# A minibinder against the Mut7-C RNase domain

A tryptophan in a loop is the most distinctive residue of this site on a Mut7-C RNase domain-containing protein from the TACK group. Around it lie a largely nonpolar loop, a strand and several basic side chains.

Target sequence: MNRQKFVVDAMLGNIARKLRFFGYDAKYFPNIDDKEIILLAKQEGRVILTRDRALSSKATKEKIQSTVLESLIEVEQIIHIAKYYSIKKFSIDFDKIRCSLCNEKIASIKREDILKKIPIGVKSEEEFWICKKCDKIYWKGTHIEKLVQYTKMLNEKIH

Starting binder, 64 residues: PNNYNFTEEKVRRMYDFFLQQFDGDDDYDDDDIKDFVKEMLEGLGADTEEAIQDMMAKFKELRQ

Predicted starting complex, target first:
Amino acid sequence: MNRQKFVVDAMLGNIARKLRFFGYDAKYFPNIDDKEIILLAKQEGRVILTRDRALSSKATKEKIQSTVLESLIEVEQIIHIAKYYSIKKFSIDFDKIRCSLCNEKIASIKREDILKKIPIGVKSEEEFWICKKCDKIYWKGTHIEKLVQYTKMLNEKIH
Amino acid sequence: PNNYNFTEEKVRRMYDFFLQQFDGDDDYDDDDIKDFVKEMLEGLGADTEEAIQDMMAKFKELRQ
Repeated sequence: MNRQKFVVDAMLGNIARKLRFFGYDAKYFPNIDDKEIILLAKQEGRVILTRDRALSSKATKEKIQSTVLESLIEVEQIIHIAKYYSIKKFSIDFDKIRCSLCNEKIASIKREDILKKIPIGVKSEEEFWICKKCDKIYWKGTHIEKLVQYTKMLNEKIH
Repeated sequence: PNNYNFTEEKVRRMYDFFLQQFDGDDDYDDDDIKDFVKEMLEGLGADTEEAIQDMMAKFKELRQ
């Protein structure tokens, strides 16, 4: 069973990054035009996330599903997505996280292979993941702990 | 004690790693900086309040 795939309008990069952290395939291109985003959605079976009603109207004419996110508040935008696409719960699962920059799945990596890329204060027992394309390093530090708390708050609001 | 020597290079590496967590966005605040700095200094056994505030000041200087 495949998760819903998204393509996200240029103004919603923050939403793309959060969906990727939740393990969703979410494409985002800051300079994509309406015709290109609709073609991409059609070719790849993606729904369009946008704040632009004109784009949504064009997508409807092409029989492409889209969602207009009316709120300017990220939490409300994510709740709207969850309810509309029947996502009952978000989770942070390192086996499913996608790179926030490029959308590729992250891979486990050993500390000894990234020693020059991490500061000396990172504890020696931490597990690490990397995006092989972007070289972004992930580990279970305070940033992730805050995202876990944010995720719990989102899940409470979904119910 | 917090006698750990923070060269400019070590501070820069720590700061760059912090920024990576936010994908270069300005969507972080002083609490994010403090939490990260505290975590790094705890890993070095150097997490006095004075050391945390000093490192936070260095991060804010680099932010400009």

All structures and outcomes here were predicted by computation, and none was measured. Each step changed the working design, meaning the best binder so far, and changes were carried forward only where stated.

## Binder loops and the central patch

Once proline stood in place of Asp25, binding was expected to stay about level. This binder loop position lost its salt bridge to target Arg17, suggesting that the pair was dispensable.

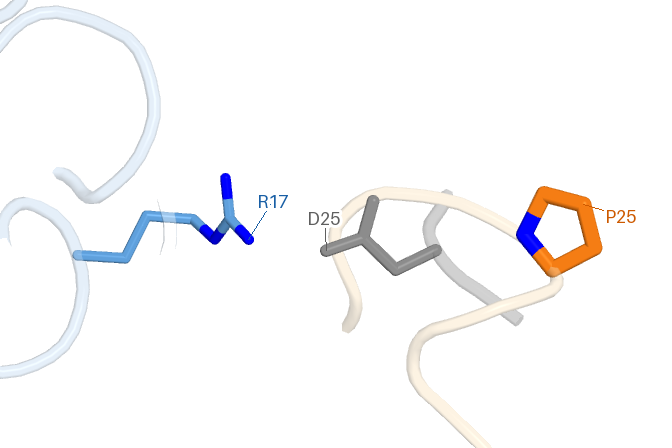
Proline in place of Asp25 near target Arg17, with the old side chain gray, the new orange and target residues blue. Throughout, dashed lines are the polar contacts of just the one model drawn; the text counts only contacts that most of the models share.

Methionines in place of Tyr4 and Leu44 gave roughly equivalent predicted binding. Position 4 let go of target Ile120, while Met44, nonpolar like leucine, still lay against target Ile120 and Gly121.

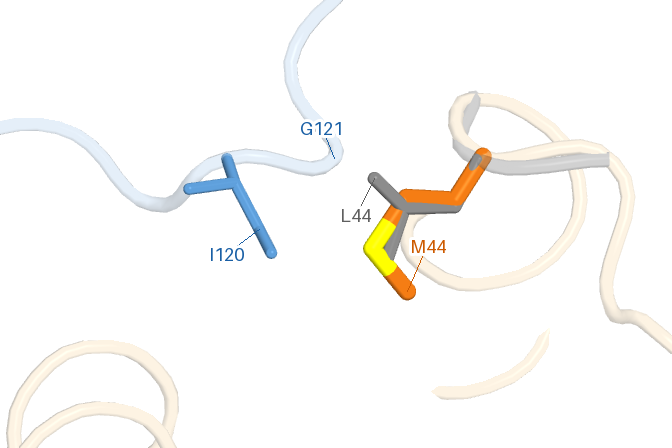
Methionine in place of Leu44, with target Ile120 and Gly121.

Methionine in place of Phe17, with tyrosine in place of Asp32, looked like a setback in the prediction. Phe17 had rested on target Ile118, Pro119, Ile137 and Trp139, and Asp32 had paired with target Lys146. No reliable complex emerged, and either loss could have been responsible.

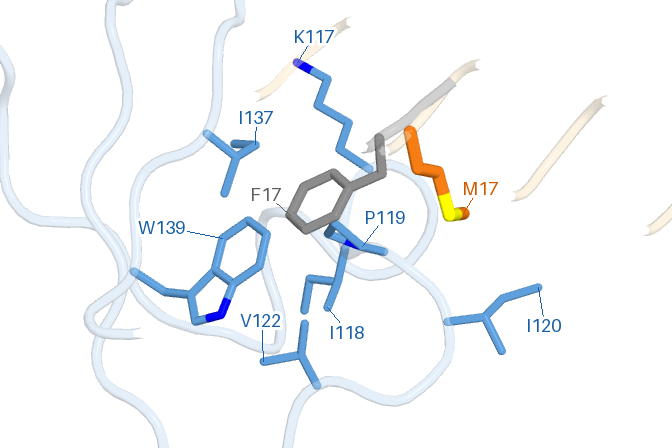
Methionine in place of Phe17, with target Pro119, Ile137 and Trp139.

With valine in place of Phe17 and tryptophan in place of Gln20, predicted affinity fell. The binder's placement became uncertain. Valine may have been too short to replace the ring, and tryptophan may have disrupted glutamine's hydrogen bond to the backbone of target Ile137.

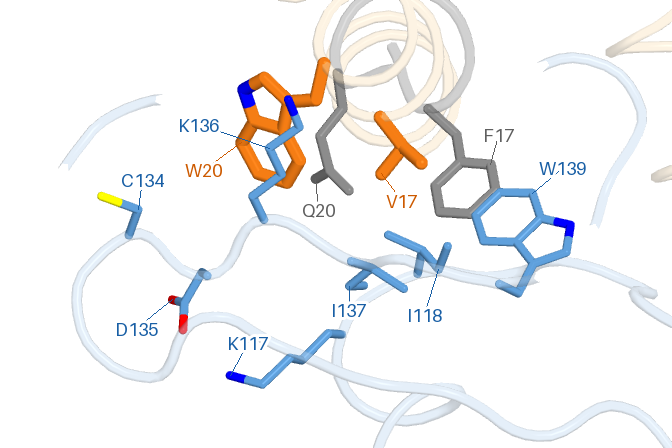
Valine in place of Phe17 and tryptophan in place of Gln20, with target Ile137 and Trp139.

## The binder's second helix

Tyrosine in place of Phe22 and leucine in place of Met40 were expected to raise affinity, and both were kept. Tyr22 stayed against target His143. Leu40 retained target Pro119, Gly121 and Val122 and also reached Trp139. Its branched shape may have fitted this nonpolar surface better, although neither change was tried alone.

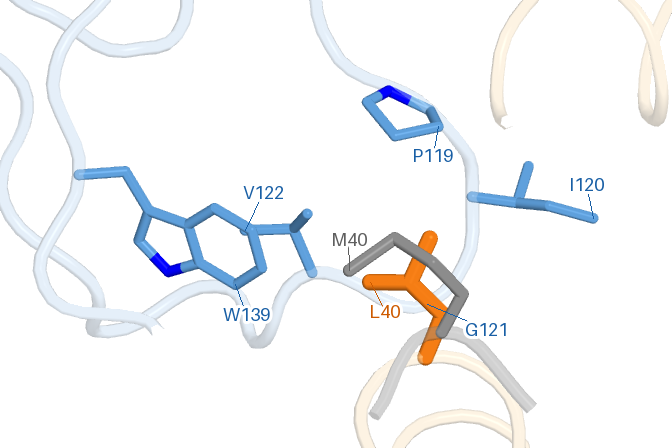
Leucine in place of Met40, with target Pro119, Val122 and Trp139.

Valine in place of Leu19 and methionine in place of Glu39 boosted modelled binding, and both were retained. Position 19 made no lasting target contact before or after. Met39 gave up hydrogen bonds to target Thr142 but still touched it, Trp139 and Gly141. Removing a negative charge near target Glu145 plausibly relieved repulsion.

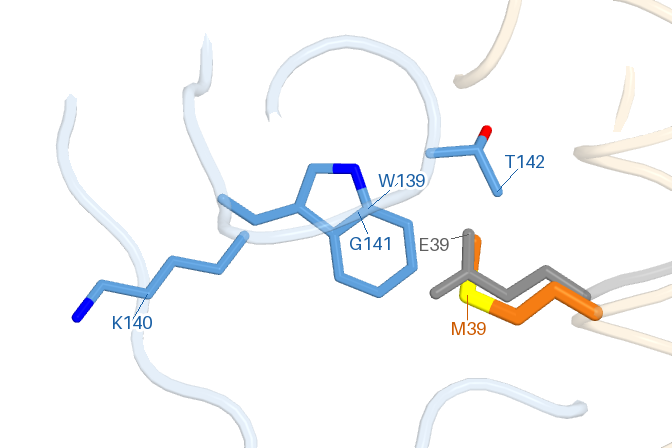
Methionine in place of Glu39, with target Trp139, Gly141 and Thr142.

With asparagine in place of Gly43, binding was expected to increase, and the change joined the working design. Glycine had only grazed target Gly121. Asparagine hydrogen-bonded to that residue's backbone and lay against it and target Lys123, probably helping to anchor the helix to this loop.

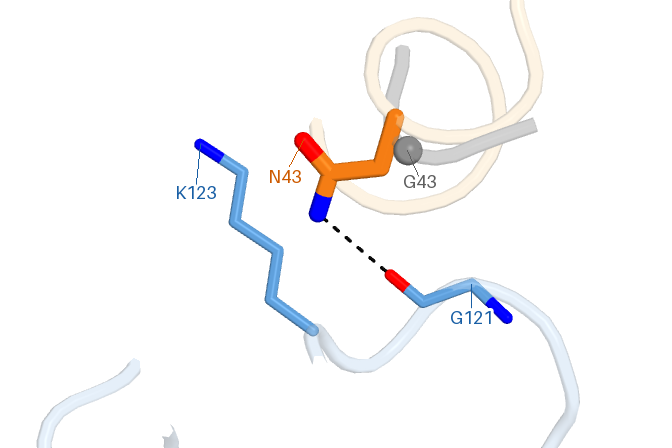
Asparagine in place of Gly43, with target Gly121 and Lys123.

## The first helix and the acidic loop

Tyrosine in place of Phe17 was judged far worse in predicted binding. The ring kept target Pro119, Ile137 and Trp139, adding Ile118 and a hydrogen bond to Trp139, while binder Asp27 lost a salt bridge to target Arg17. These contacts hardly explained so large a drop; burying a hydroxyl may have been costly.

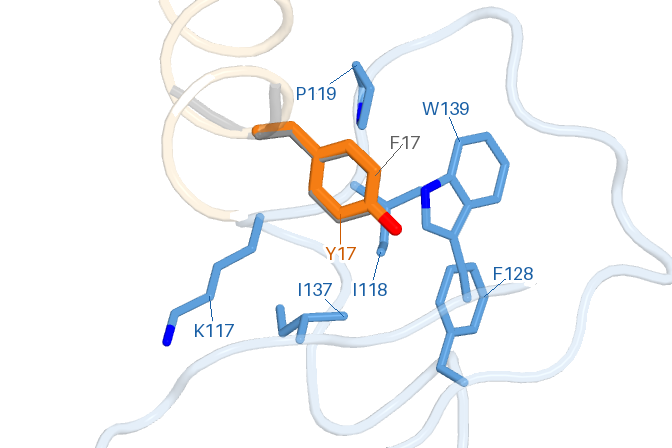
Tyrosine in place of Phe17, with target Pro119, Ile137 and Trp139.

Tryptophan in place of Arg13, with tyrosine in place of Asp31, looked like a large computed setback. Trp13 still touched target Lys117 through Pro119 but lacked arginine's hydrogen bond to the backbone of target Lys116, a possible cause. Tyr31 found no stable partner, where aspartate had brushed target Lys146.

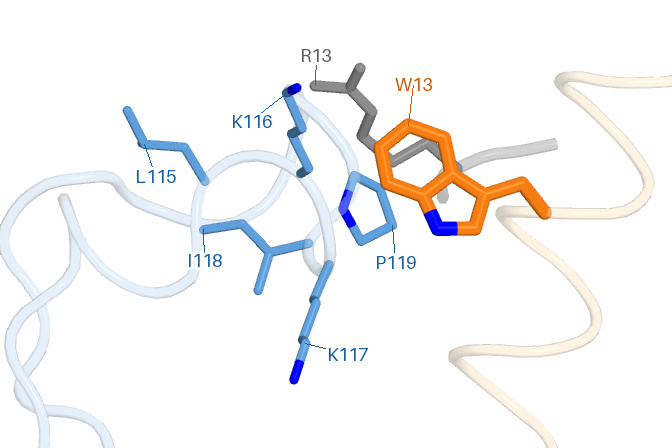
Tryptophan in place of Arg13, with target Leu115 through Pro119.

With leucine in place of Gln20 and valine in place of Leu44, modelled affinity fell. Leucine's side chain could not hydrogen-bond to the backbone of target Ile137 and only skimmed the strand. The shorter Val44 kept target Ile120 but lost Gly121.

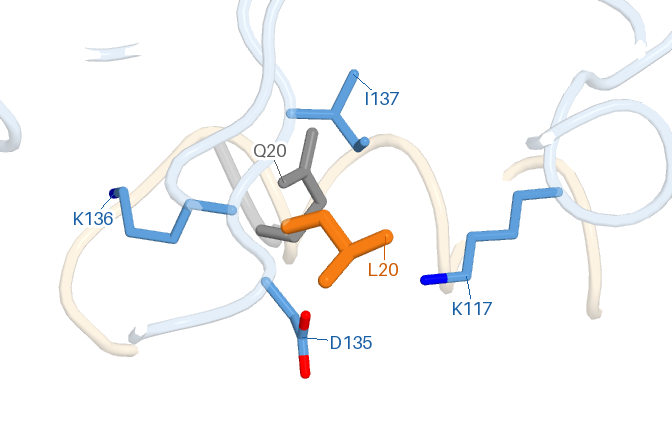
Leucine in place of Gln20, with target Lys136 and Ile137.

Glutamate in place of Asp23 and phenylalanine in place of Met39 were expected to lower affinity. Asp23 had formed salt bridges with target Arg17 and Lys136, hydrogen-bonded to Ser100 and touched Leu101. Glu23 offered only a backbone hydrogen bond to Lys136, suggesting that charge alone was insufficient. Phe39 preserved the contacts with target Trp139 and Thr142.

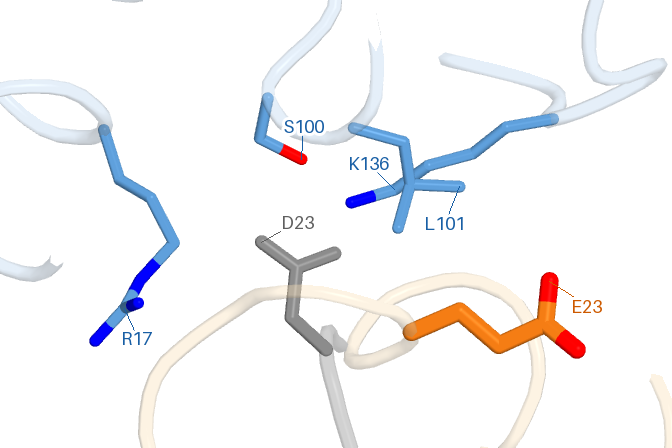
Glutamate in place of Asp23, with target Arg17, Ser100 and Lys136.

Lysine in place of Gln20 sharply reduced predicted binding. No dependable arrangement was found. Exchanging the neutral amide that bonded to target Ile137 for a positive charge near target Lys136 may have both removed an anchor and introduced repulsion.

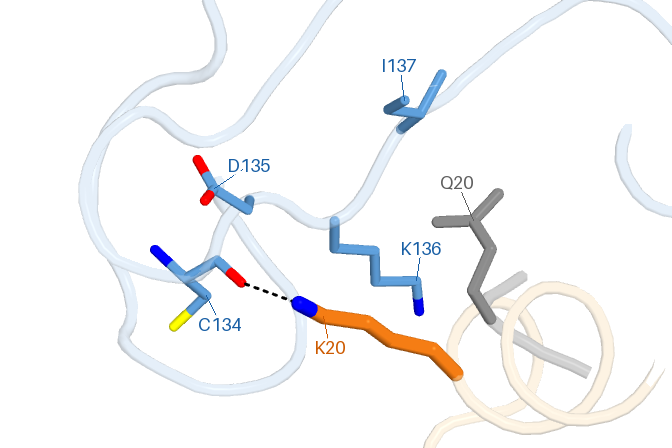
Lysine in place of Gln20, with target Lys136 and Ile137.

Given tryptophan in place of Arg13 and isoleucine in place of Met14, binding was expected to decrease greatly. Trp13 again lacked the bond to the backbone of target Lys116. Ile14 held target Pro119 but lost Ile120, which the longer methionine had reached.

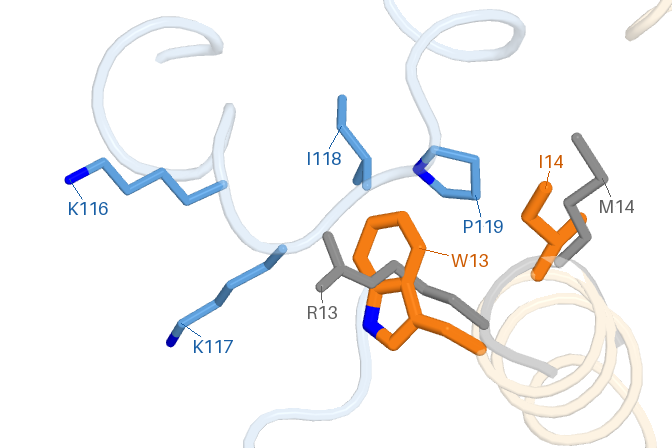
Tryptophan in place of Arg13 and isoleucine in place of Met14 near target Lys116 through Pro119, with the old binder overlaid on the new pose.

## The nonpolar centre and its polar rim

Aspartate in place of Phe17, with histidine in place of Leu40, was predicted to bind far worse. The complex could not be modelled with confidence. Both changes put polar groups where hydrophobic ones had covered target Pro119, Val122, Ile137 and Trp139, probably a poor match.

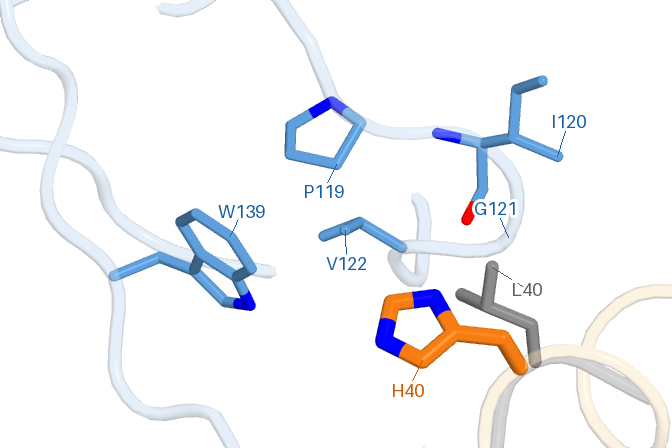
Histidine in place of Leu40, with target Gly121, Val122 and Trp139.

Aspartate in place of Gln20 and histidine in place of Asp23 looked much poorer in the model. Asp20 preserved a hydrogen bond to the backbone of target Ile137. His23 still met target Arg17 and Leu101 but lost both salt bridges and the bond to Ser100, which may explain the decline.

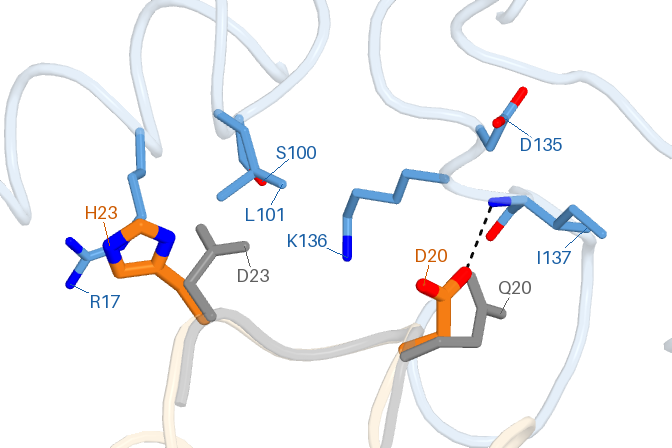
Aspartate in place of Gln20 and histidine in place of Asp23, with target Arg17, Lys136 and Ile137.

With isoleucine in place of Phe17 and glutamate in place of Asp27, computed affinity fell steeply. Ile17 touched target Ile118 instead of Pro119, and Glu27 lost the salt bridge to target Arg17. Binder Arg13 also moved its hydrogen bond from target Lys116 to Lys117, hinting at a shifted helix.

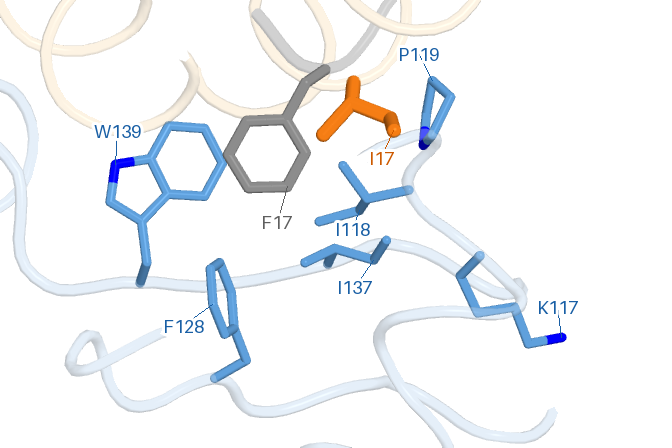
Isoleucine in place of Phe17, with target Ile118, Pro119 and Trp139.

Tyrosine in place of Arg13 and isoleucine in place of Asp23 were expected to lower affinity greatly. No trustworthy pose remained to interpret, but the changes removed the side chains that had bonded to the backbone of target Lys116 and paired with target Arg17 and Lys136.

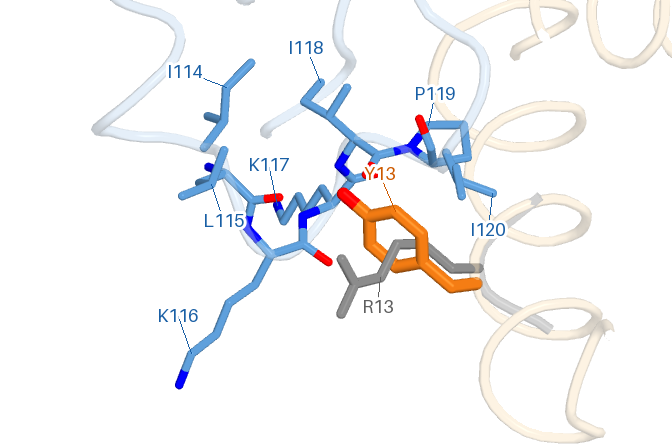
Tyrosine in place of Arg13 near target Lys116, with the variant overlaid on the earlier design's pose.

Glutamine in place of Asp32 and glutamate in place of Asn43 greatly reduced modelled binding. Gln32 touched target Lys146 without a salt bridge. Glu43 stayed against target Gly121 and Lys123 but lost the hydrogen bond to the Gly121 backbone, perhaps because a carboxylate cannot donate one.

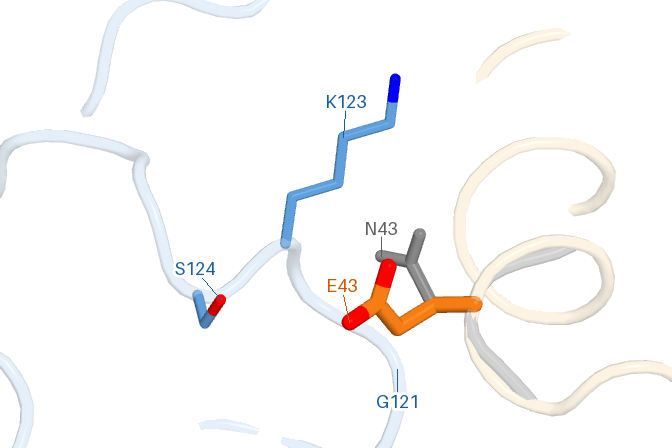
Glutamate in place of Asn43 near target Gly121 and Lys123, with the old binder overlaid on the new pose.

Once glutamate stood in place of Arg13 and valine in place of Phe17, binding was expected to decrease sharply. The binder could not be placed reliably. Glutamate presumably could not reproduce arginine's bond to the backbone of target Lys116, nor valine the ring's coverage of target Pro119, Ile137 and Trp139.

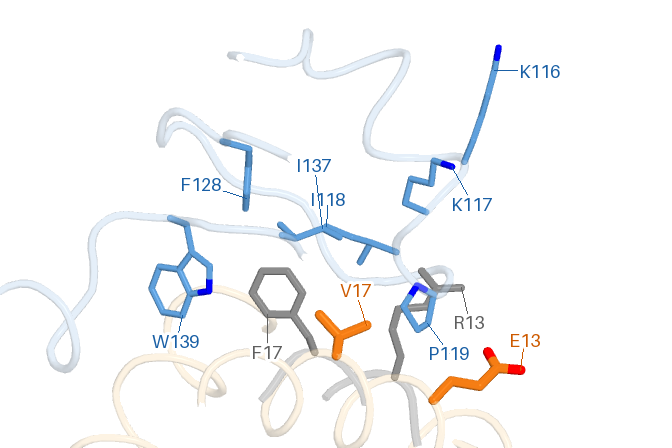
Glutamate in place of Arg13 and valine in place of Phe17, with target Lys116, Pro119 and Trp139.

## The whole interface

The best design carried Val19, Tyr22, Met39, Leu40 and Asn43, and was predicted to bind far better than the starting binder, with a confidently modelled interface.

Final sequence: PNNYNFTEEKVRRMYDFFVQQYDGDDDYDDDDIKDFVKMLLENLGADTEEAIQDMMAKFKELRQ

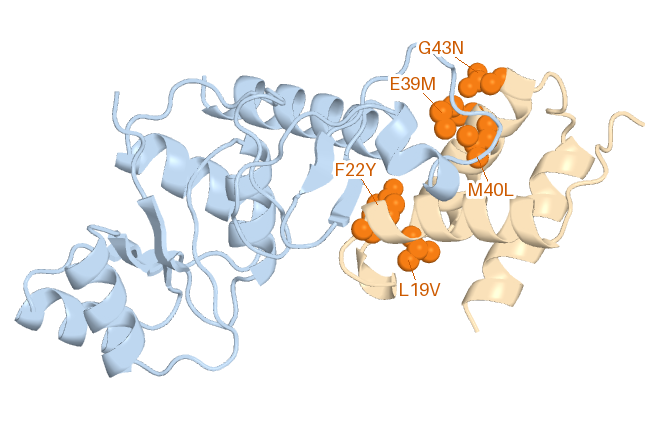
The final complex, with the target pale blue, the binder pale orange and side chains differing from the start as orange spheres.

The predictions favored a nonpolar centre: binder Phe17 against target Pro119, Ile137 and Trp139, supported by Met39 on target Trp139 and by Met14, Leu40 and Leu44 along target Pro119 through Val122. Around it, they favored side chains that hydrogen-bond to the target's backbone, namely binder Arg13 to Lys116, Gln20 to Ile137 and Asn43 to Gly121. Aspartates suited the basic rim, with binder Asp23 meeting target Arg17 and Lys136, and binder Asp32 meeting target Lys146.

The clearest changes to avoid were tyrosine at binder position 17 and lysine at 20, each tried alone. Paired changes argued less directly against smaller residues at 17, aromatic residues at 13, glutamate at 43, and exchanging Asp23, even for another acid.